# Fitting a minibinder to the ATP synthase epsilon chain

A proline sits in a short loop at one edge of this site, offering a nonpolar ring for a binder to lean against. It belongs to the ATP synthase epsilon chain of Clostridium tepidiprofundi, the target of a 66-residue helical minibinder.

Target sequence: MGKMDISVLTPQSTFYSGEISKLFVTDINGSLGILPNHSPLITVLIPSTVRFVSSDGGEKEFSISQGILKVINNKIVILCDECKWKSEP

Starting binder: MSLSSEEKAIILAIIIVRMIAKSRKELKKTTDPSKKEFYELRIEFLRENLKENGLPPYEPFLEVIQ

The predicted pose of the binder on its target:
Amino acid sequence: MGKMDISVLTPQSTFYSGEISKLFVTDINGSLGILPNHSPLITVLIPSTVRFVSSDGGEKEFSISQGILKVINNKIVILCDECKWKSEP
Amino acid sequence: MSLSSEEKAIILAIIIVRMIAKSRKELKKTTDPSKKEFYELRIEFLRENLKENGLPPYEPFLEVIQ
């Protein structure tokens, strides 16, 4: 059971920082799932919904306008201009 | 309607150049250390992405980001 550390940053502050087990993002080529021990990756994210599963099993979703993702050694950094938590309907 | 590999690469290069340009513009405007660090890091990641993905050598696009 593997875990990853994520940091989601905006120009103003850290939007989210925590330990997660799964991350789902979207780049120009489509949807990506990031799991522990994923190979190094850097890619531009298009405006989309990001979804992740925290290590305690909770799922969260937030929207981004546009950003860039870097994954290496179970560390994930997302940089975006605007991030908003999605209200659940 | 599908895009070729070449068309996607060109579109991606344009997006990256525009993101770098926006980041440099914001760097000139800000005195906030946190914003400065964010935009510097974003430029670093975007340049790394261009290098690793072998994007088209559109040198005029890269010069716009100065």

Nothing was measured at the bench, and all the structures and effects described here came from computational prediction.

Beside that proline, Pro11, the target's strands presented a greasy surface that included Leu9, Ile42, Val44, Ile68, Val77 and Leu79, bordered by the charges of Lys70 and Asp81. The binder met it with its first two helices. Each mutant was made from the best design so far, the incumbent, and compared with it.

## K35L and L41V

Both changes fell in the binder's second helix, where Lys35 rested against the target's Pro11 and Leu41 against its Leu79. The mutant was predicted to bind far worse, so the starting design stayed.

Leu35 and Val41 kept the same partners, and the only contact lost was between the binder's Phe38 and the target's Cys80. That hardly explained so large a drop. Valine is shorter than leucine and less comfortable in a helix, which may have mattered, but neither change was tested alone.

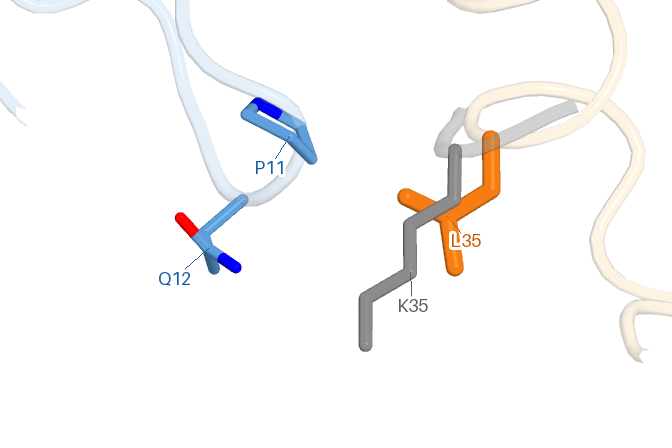
K35L beside the target's Pro11 and Gln12, with the old side chain in gray, the new one in orange and target residues in blue. Each close-up shows one of several predicted models, with close polar atoms joined by dashes; the discussion ignores those that don't recur across predictions.

## K22N and Y39I

Lys22, in the binder's first helix, formed a salt bridge with the target's Asp81, while Tyr39, in the second, lay against Pro11. Together these changes were predicted to impair binding severely, and both were dropped.

Neither Asn22 nor Ile39 held on to the target. The binder's Arg42 also came away from Leu79, and its Met19 traded Gly67 for Val44. Asparagine lacks lysine's charge and reach, and isoleucine cannot extend as far as tyrosine, so either loss could have loosened this side of the interface.

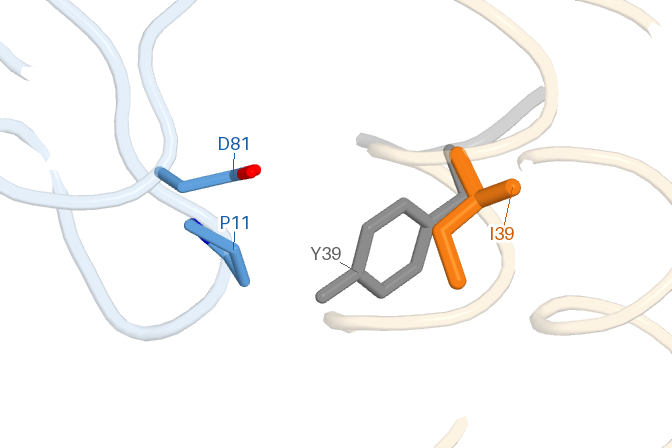
Y39I, shown with Pro11 and Asp81 of the target.

## I15A

The binder's Ile15, in the first helix, only grazed the target's Val44 and Gln66. Trimming it to alanine left predicted binding essentially unchanged, and the incumbent stood.

Ala15 still brushed Gln66, and the binder's Met19 picked up a contact with Val44. Apparently the isoleucine had contributed little, or the nearby methionine made up for it.

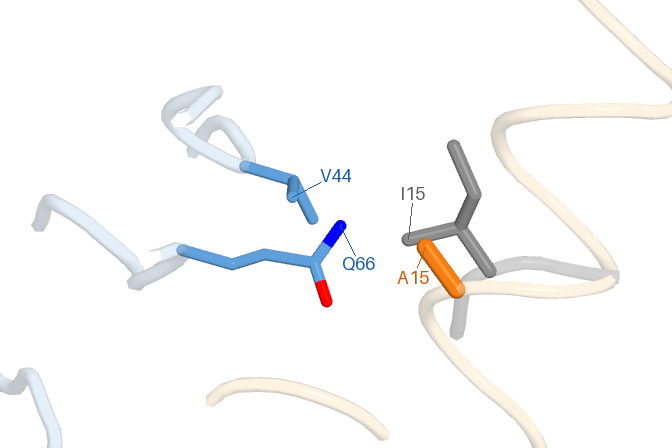
I15A near the target's Val44 and Gln66.

## N49A

Asn49, in the binder's second helix, touched the target's Ile42 and hydrogen-bonded to its backbone. The alanine mutant was predicted to bind better and became the incumbent.

Ala49 made only light contact with Ile42 and Ile68, so the gain came despite a lost hydrogen bond. A polar amide must shed water to enter a greasy patch, and one bond may not have repaid that cost. Alanine also favors a helix much more than asparagine does.

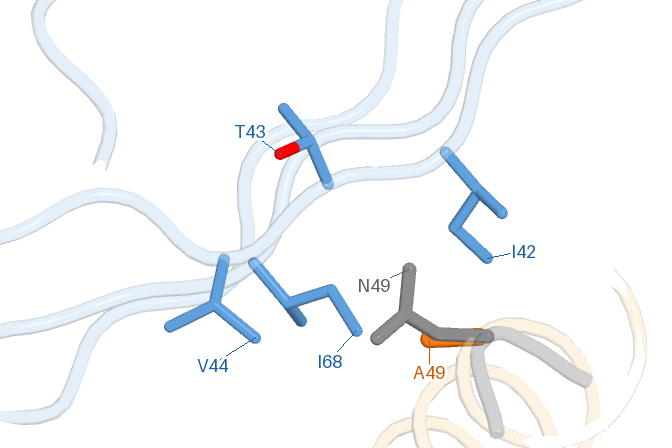
N49A among the target's Ile42, Thr43, Val44 and Ile68.

## F45V

Phe45 reached from the binder's second helix across the target's Ile42, Ile68, Lys70, Val77 and Leu79. With valine in its place, predicted binding was about the same, and the change was not kept.

Val45 lost Ile42 and Val77 but still met Ile68, Lys70 and Leu79. A smaller nonpolar group seemed sufficient here, a reminder that a broadly connected residue is not necessarily indispensable.

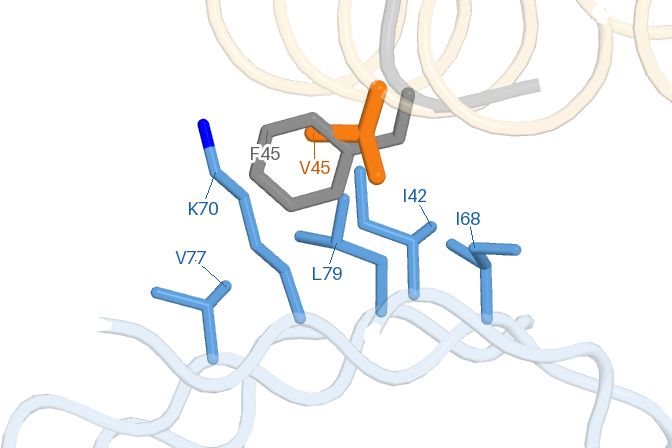
F45V facing the target's Ile42, Ile68, Lys70, Val77 and Leu79.

## M1F and R42Y

Met1, at the binder's N-terminus, had no lasting contact with the target. Arg42, in the second helix, lay along the target's Leu79 and formed a salt bridge with Asp81. This pair was predicted neither to improve nor to impair binding appreciably, so the incumbent remained.

Phe1 stayed clear of the target as well. Tyr42 gave up the salt bridge but kept Leu79, added Gly67 and Ile68, and hydrogen-bonded to the backbone of Gln66. The new interactions plausibly offset the lost charge pair.

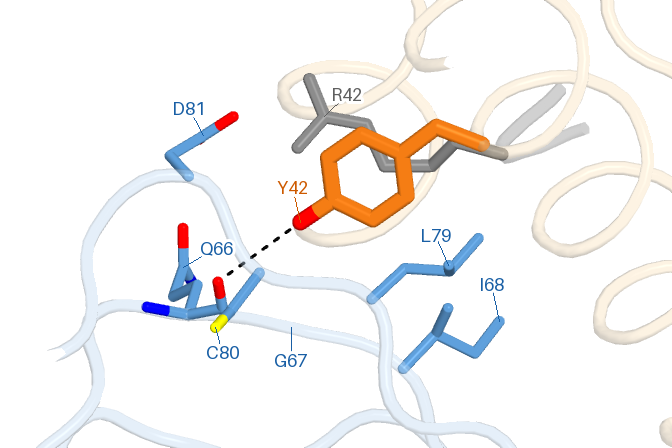
R42Y with the target's Gln66, Gly67, Ile68, Leu79 and Asp81.

## M19E

In the incumbent, Met19 of the first helix lay over the target's Val44, Gln66 and Gly67. Glutamate there was predicted to impair binding and was discarded.

Glu19 touched Gln66 and hydrogen-bonded to it, and elsewhere the binder's Ser34 gained a hydrogen bond to the backbone of Pro11. However, the contacts with Val44 and Gly67 were gone, and the new carboxylate sat close to the target's Asp81. Charge repulsion and lost nonpolar cover probably outweighed the added bonds.

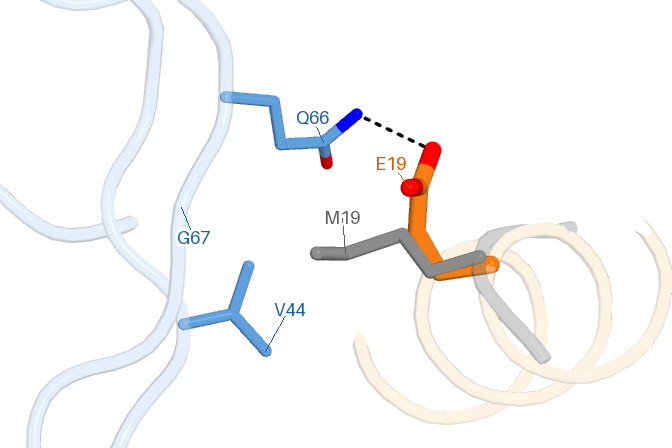
M19E next to the target's Val44, Gln66 and Gly67.

## S34W and Y39M

These second-helix positions both faced the target's Pro11, which Ser34 just skimmed and Tyr39 pressed against. Binding was predicted to improve, and the double mutant took over as the incumbent, carrying N49A with it.

Trp34 spread across Leu9, Pro11, Gln12 and Ser13 and hydrogen-bonded to the backbone of Thr10 and Pro11. Met39 preserved the contact with the proline. Tryptophan suits such a loop because it combines a broad flat face with a ring NH that can bond to exposed carbonyls. That made it the likelier source of the gain, although the two changes were never separated.

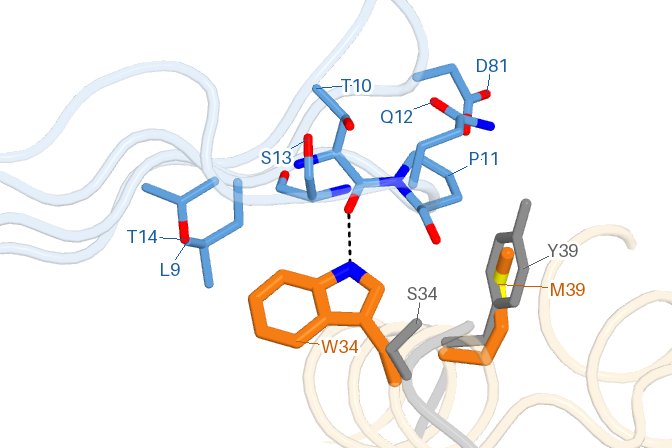
S34W and Y39M around the target's Leu9 to Thr14 segment and Asp81.

## K8V and F38A

Lys8, in the binder's first helix, lightly touched the target's Ile28 and Asn29. Phe38, in the second, nestled among Leu9, Thr10, Pro11 and Leu79. This mutant was predicted to bind much worse and was set aside.

The prediction could not place the binder reliably, so there were no new contacts to interpret. Losing the ring that linked the proline loop to Leu79 was the more obvious suspect, but a contribution from K8V could not be excluded.

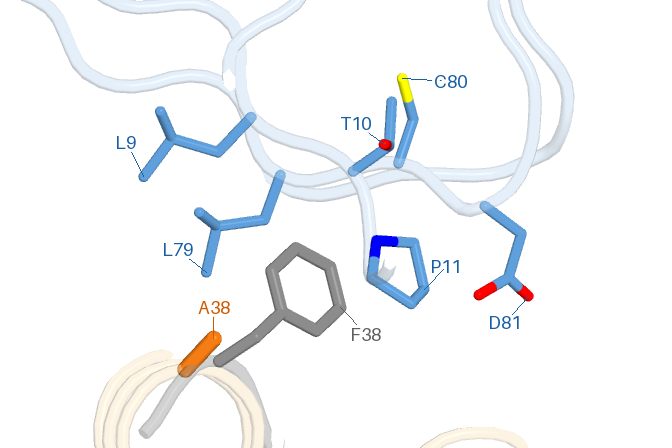
F38A, with the mutant laid onto the earlier design's pose, beside the target's Leu9, Thr10, Pro11 and Leu79.

## F61L

Phe61 sat in the binder's third helix and made no sustained contact with the target. The leucine version was predicted to bind better, making it the new incumbent.

Leu61 did not engage the target either, so the contacts offered no explanation. An effect on how the binder's own helices fitted together was possible, but only a guess.

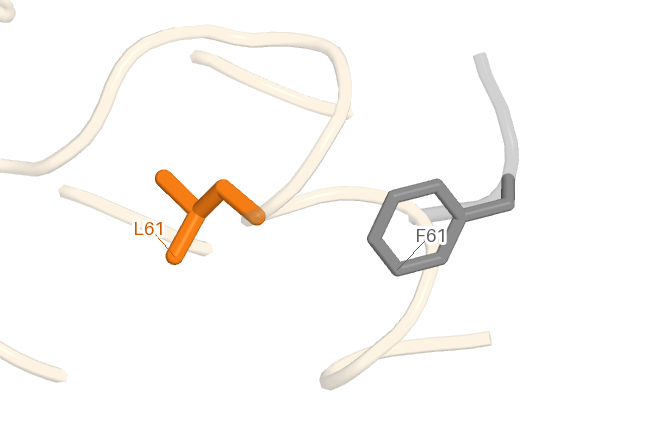
F61L, with the old binder laid onto the new pose and no target residue near enough to be drawn.

## L46V

The binder's Leu46, in the second helix, rested on the target's Ile68. A large loss of binding was predicted for the valine mutant, and leucine was retained.

Val46 scarcely reached Ile68. Valine is a carbon shorter and branches right beside the backbone, so it probably could not fill the space that leucine's forked tip had occupied.

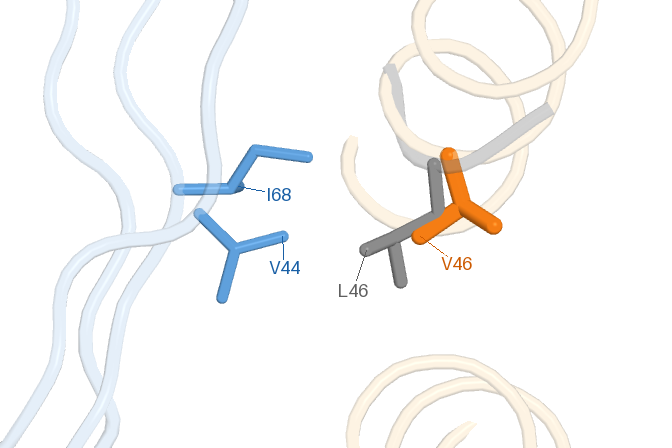
L46V opposite the target's Val44 and Ile68.

## I15V and F38I

Here the binder's Ile15, at the fringe of the target's Val44 and Gln66, was changed along with Phe38, which contacted Leu9, Thr10, Pro11 and Leu79. The combination was predicted to bind far worse, leaving the incumbent in place.

The binder settled in a different position. Ile38 kept only Pro11, while Val15 now met Val44, Gln66 and Ile68. The binder's Ile16 left Val44, its Met19 moved from Gln66 and Gly67 to Leu79, and its Leu3 found Ile28. Since alanine had been tolerated at position 15, the missing ring at 38 was the likelier cause, though F38I was not tried alone.

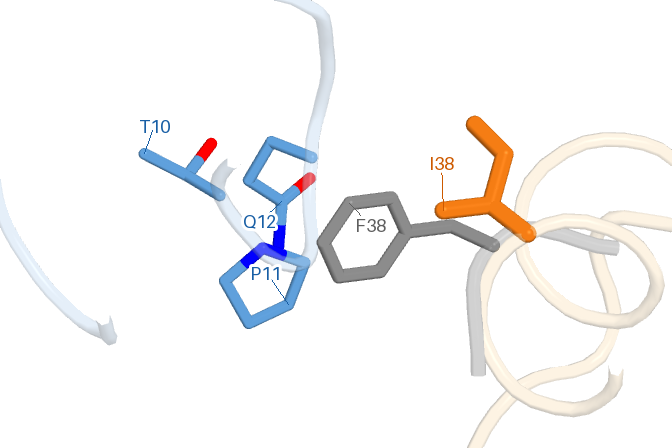
F38I near the target's Thr10, Pro11 and Gln12, with the old binder laid onto the new pose.

## M19Y and F45M

The binder's Met19 covered the target's Gln66 and Gly67, and its Phe45 spanned Ile42, Ile68, Lys70, Val77 and Leu79. Changing both made no real difference to predicted binding, and neither change was carried forward.

Tyr19 kept both partners and added a hydrogen bond to the Gln66 backbone, without bringing a negative charge toward Asp81 as glutamate had. Met45 held Ile42, Ile68 and Leu79. Both positions appeared to accept other largely nonpolar side chains, although opposing effects could have canceled.

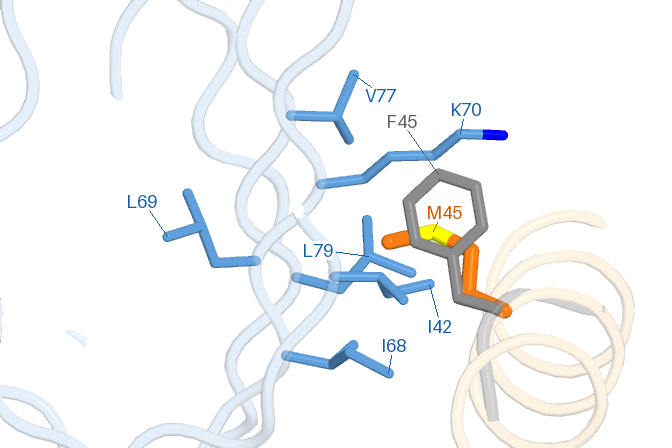
F45M against the target's Ile42, Ile68, Lys70, Val77 and Leu79.

## L46K

This change put lysine where the binder's Leu46 met the target's Ile68. It was predicted to impair binding drastically and was rejected.

No trustworthy arrangement of the complex emerged. Lysine has enough length, but it lacks leucine's branched shape, and its charged tip would presumably have been costly to bury against Ile68.

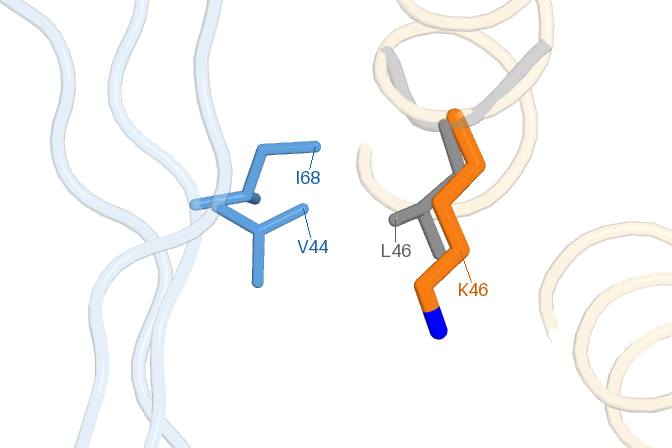
L46K with the target's Val44 and Ile68.

## L46I

Leu46, the binder's contact with the target's Ile68, was next exchanged for its isomer, isoleucine. The mutant was predicted to bind much worse, and the incumbent held.

Like valine, Ile46 made only glancing contact with Ile68. Size and greasiness matched leucine's, which pointed to shape. Isoleucine and valine both branch at the beta carbon, which limits their orientations in a helix and likely kept their bulk too close to the backbone.

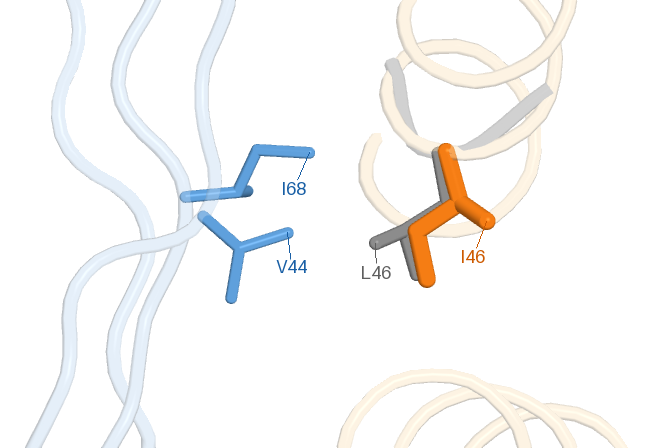
L46I alongside the target's Val44 and Ile68.

## A9R and W34Y

Ala9, in the binder's first helix, did not engage the target. Trp34 covered the target's Leu9, Pro11, Gln12 and Ser13 and bonded to the backbone of Thr10 and Pro11. The mutant was predicted to bind about as well as the incumbent and did not replace it.

Arg9 also stayed off the target. Tyr34 lay against Pro11, Gln12 and Ser13 and hydrogen-bonded to the backbone of Thr10 and Ser13. Its contact with Leu9 was gone, as was that between the binder's Ala49 and the target's Ile42. Another aromatic ring with a polar group seemed able to do much the same job.

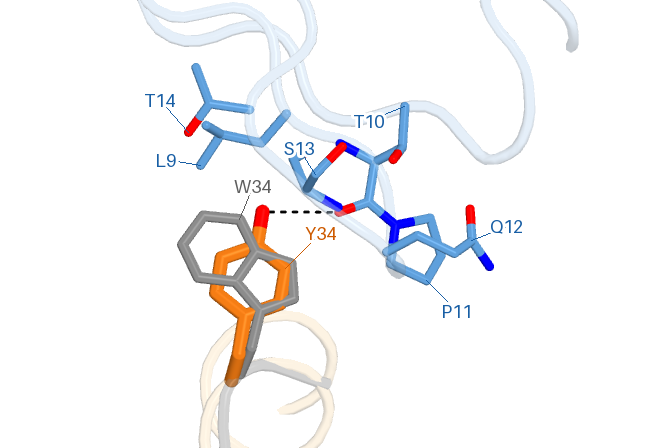
W34Y along the target's loop, from Leu9 to Thr14.

## The final design and what the target favored

The best design carried S34W, Y39M, N49A and F61L. It was predicted to bind far better than the start, with a confidently modelled interface.

Final binder: MSLSSEEKAIILAIIIVRMIAKSRKELKKTTDPWKKEFMELRIEFLREALKENGLPPYEPLLEVIQ

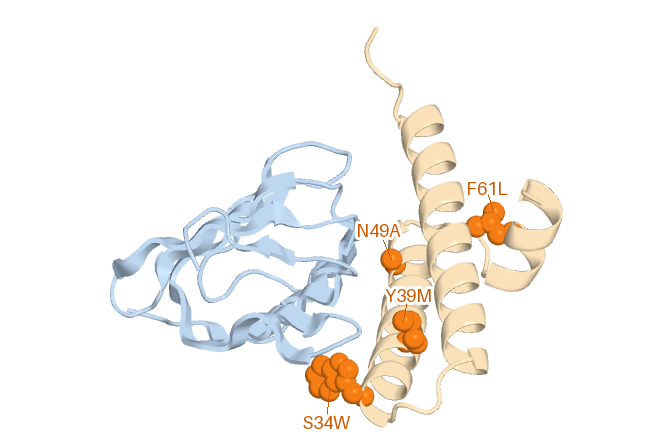
The whole final complex, with the target in pale blue, the binder in pale orange and side chains that differ from the start as orange spheres.

The predictions favored an interface carried mainly by the binder's second helix. The clearest requirement was leucine at position 46, against the target's Ile68. Phenylalanine at 38, between Pro11 and Leu79, also looked important, though it was only changed in pairs. At 34, tryptophan or tyrosine covered the proline loop and bonded to its backbone, with Met39 supporting from the side. Alanine did better than asparagine at 49, and leucine better than phenylalanine at 61, away from the interface.

There was more freedom at binder position 45, which accepted smaller nonpolar residues, at 42, which took arginine or tyrosine, and at 15, which tolerated alanine. Position 19 suited methionine or tyrosine. Lys22, paired with the target's Asp81, seemed worth keeping, as did Lys35 and Leu41, although the evidence came from double mutants.

The things to avoid, according to these predictions, were a beta-branched or charged residue at 46, loss of the ring at 38, and a negative charge at 19, close to the target's Asp81.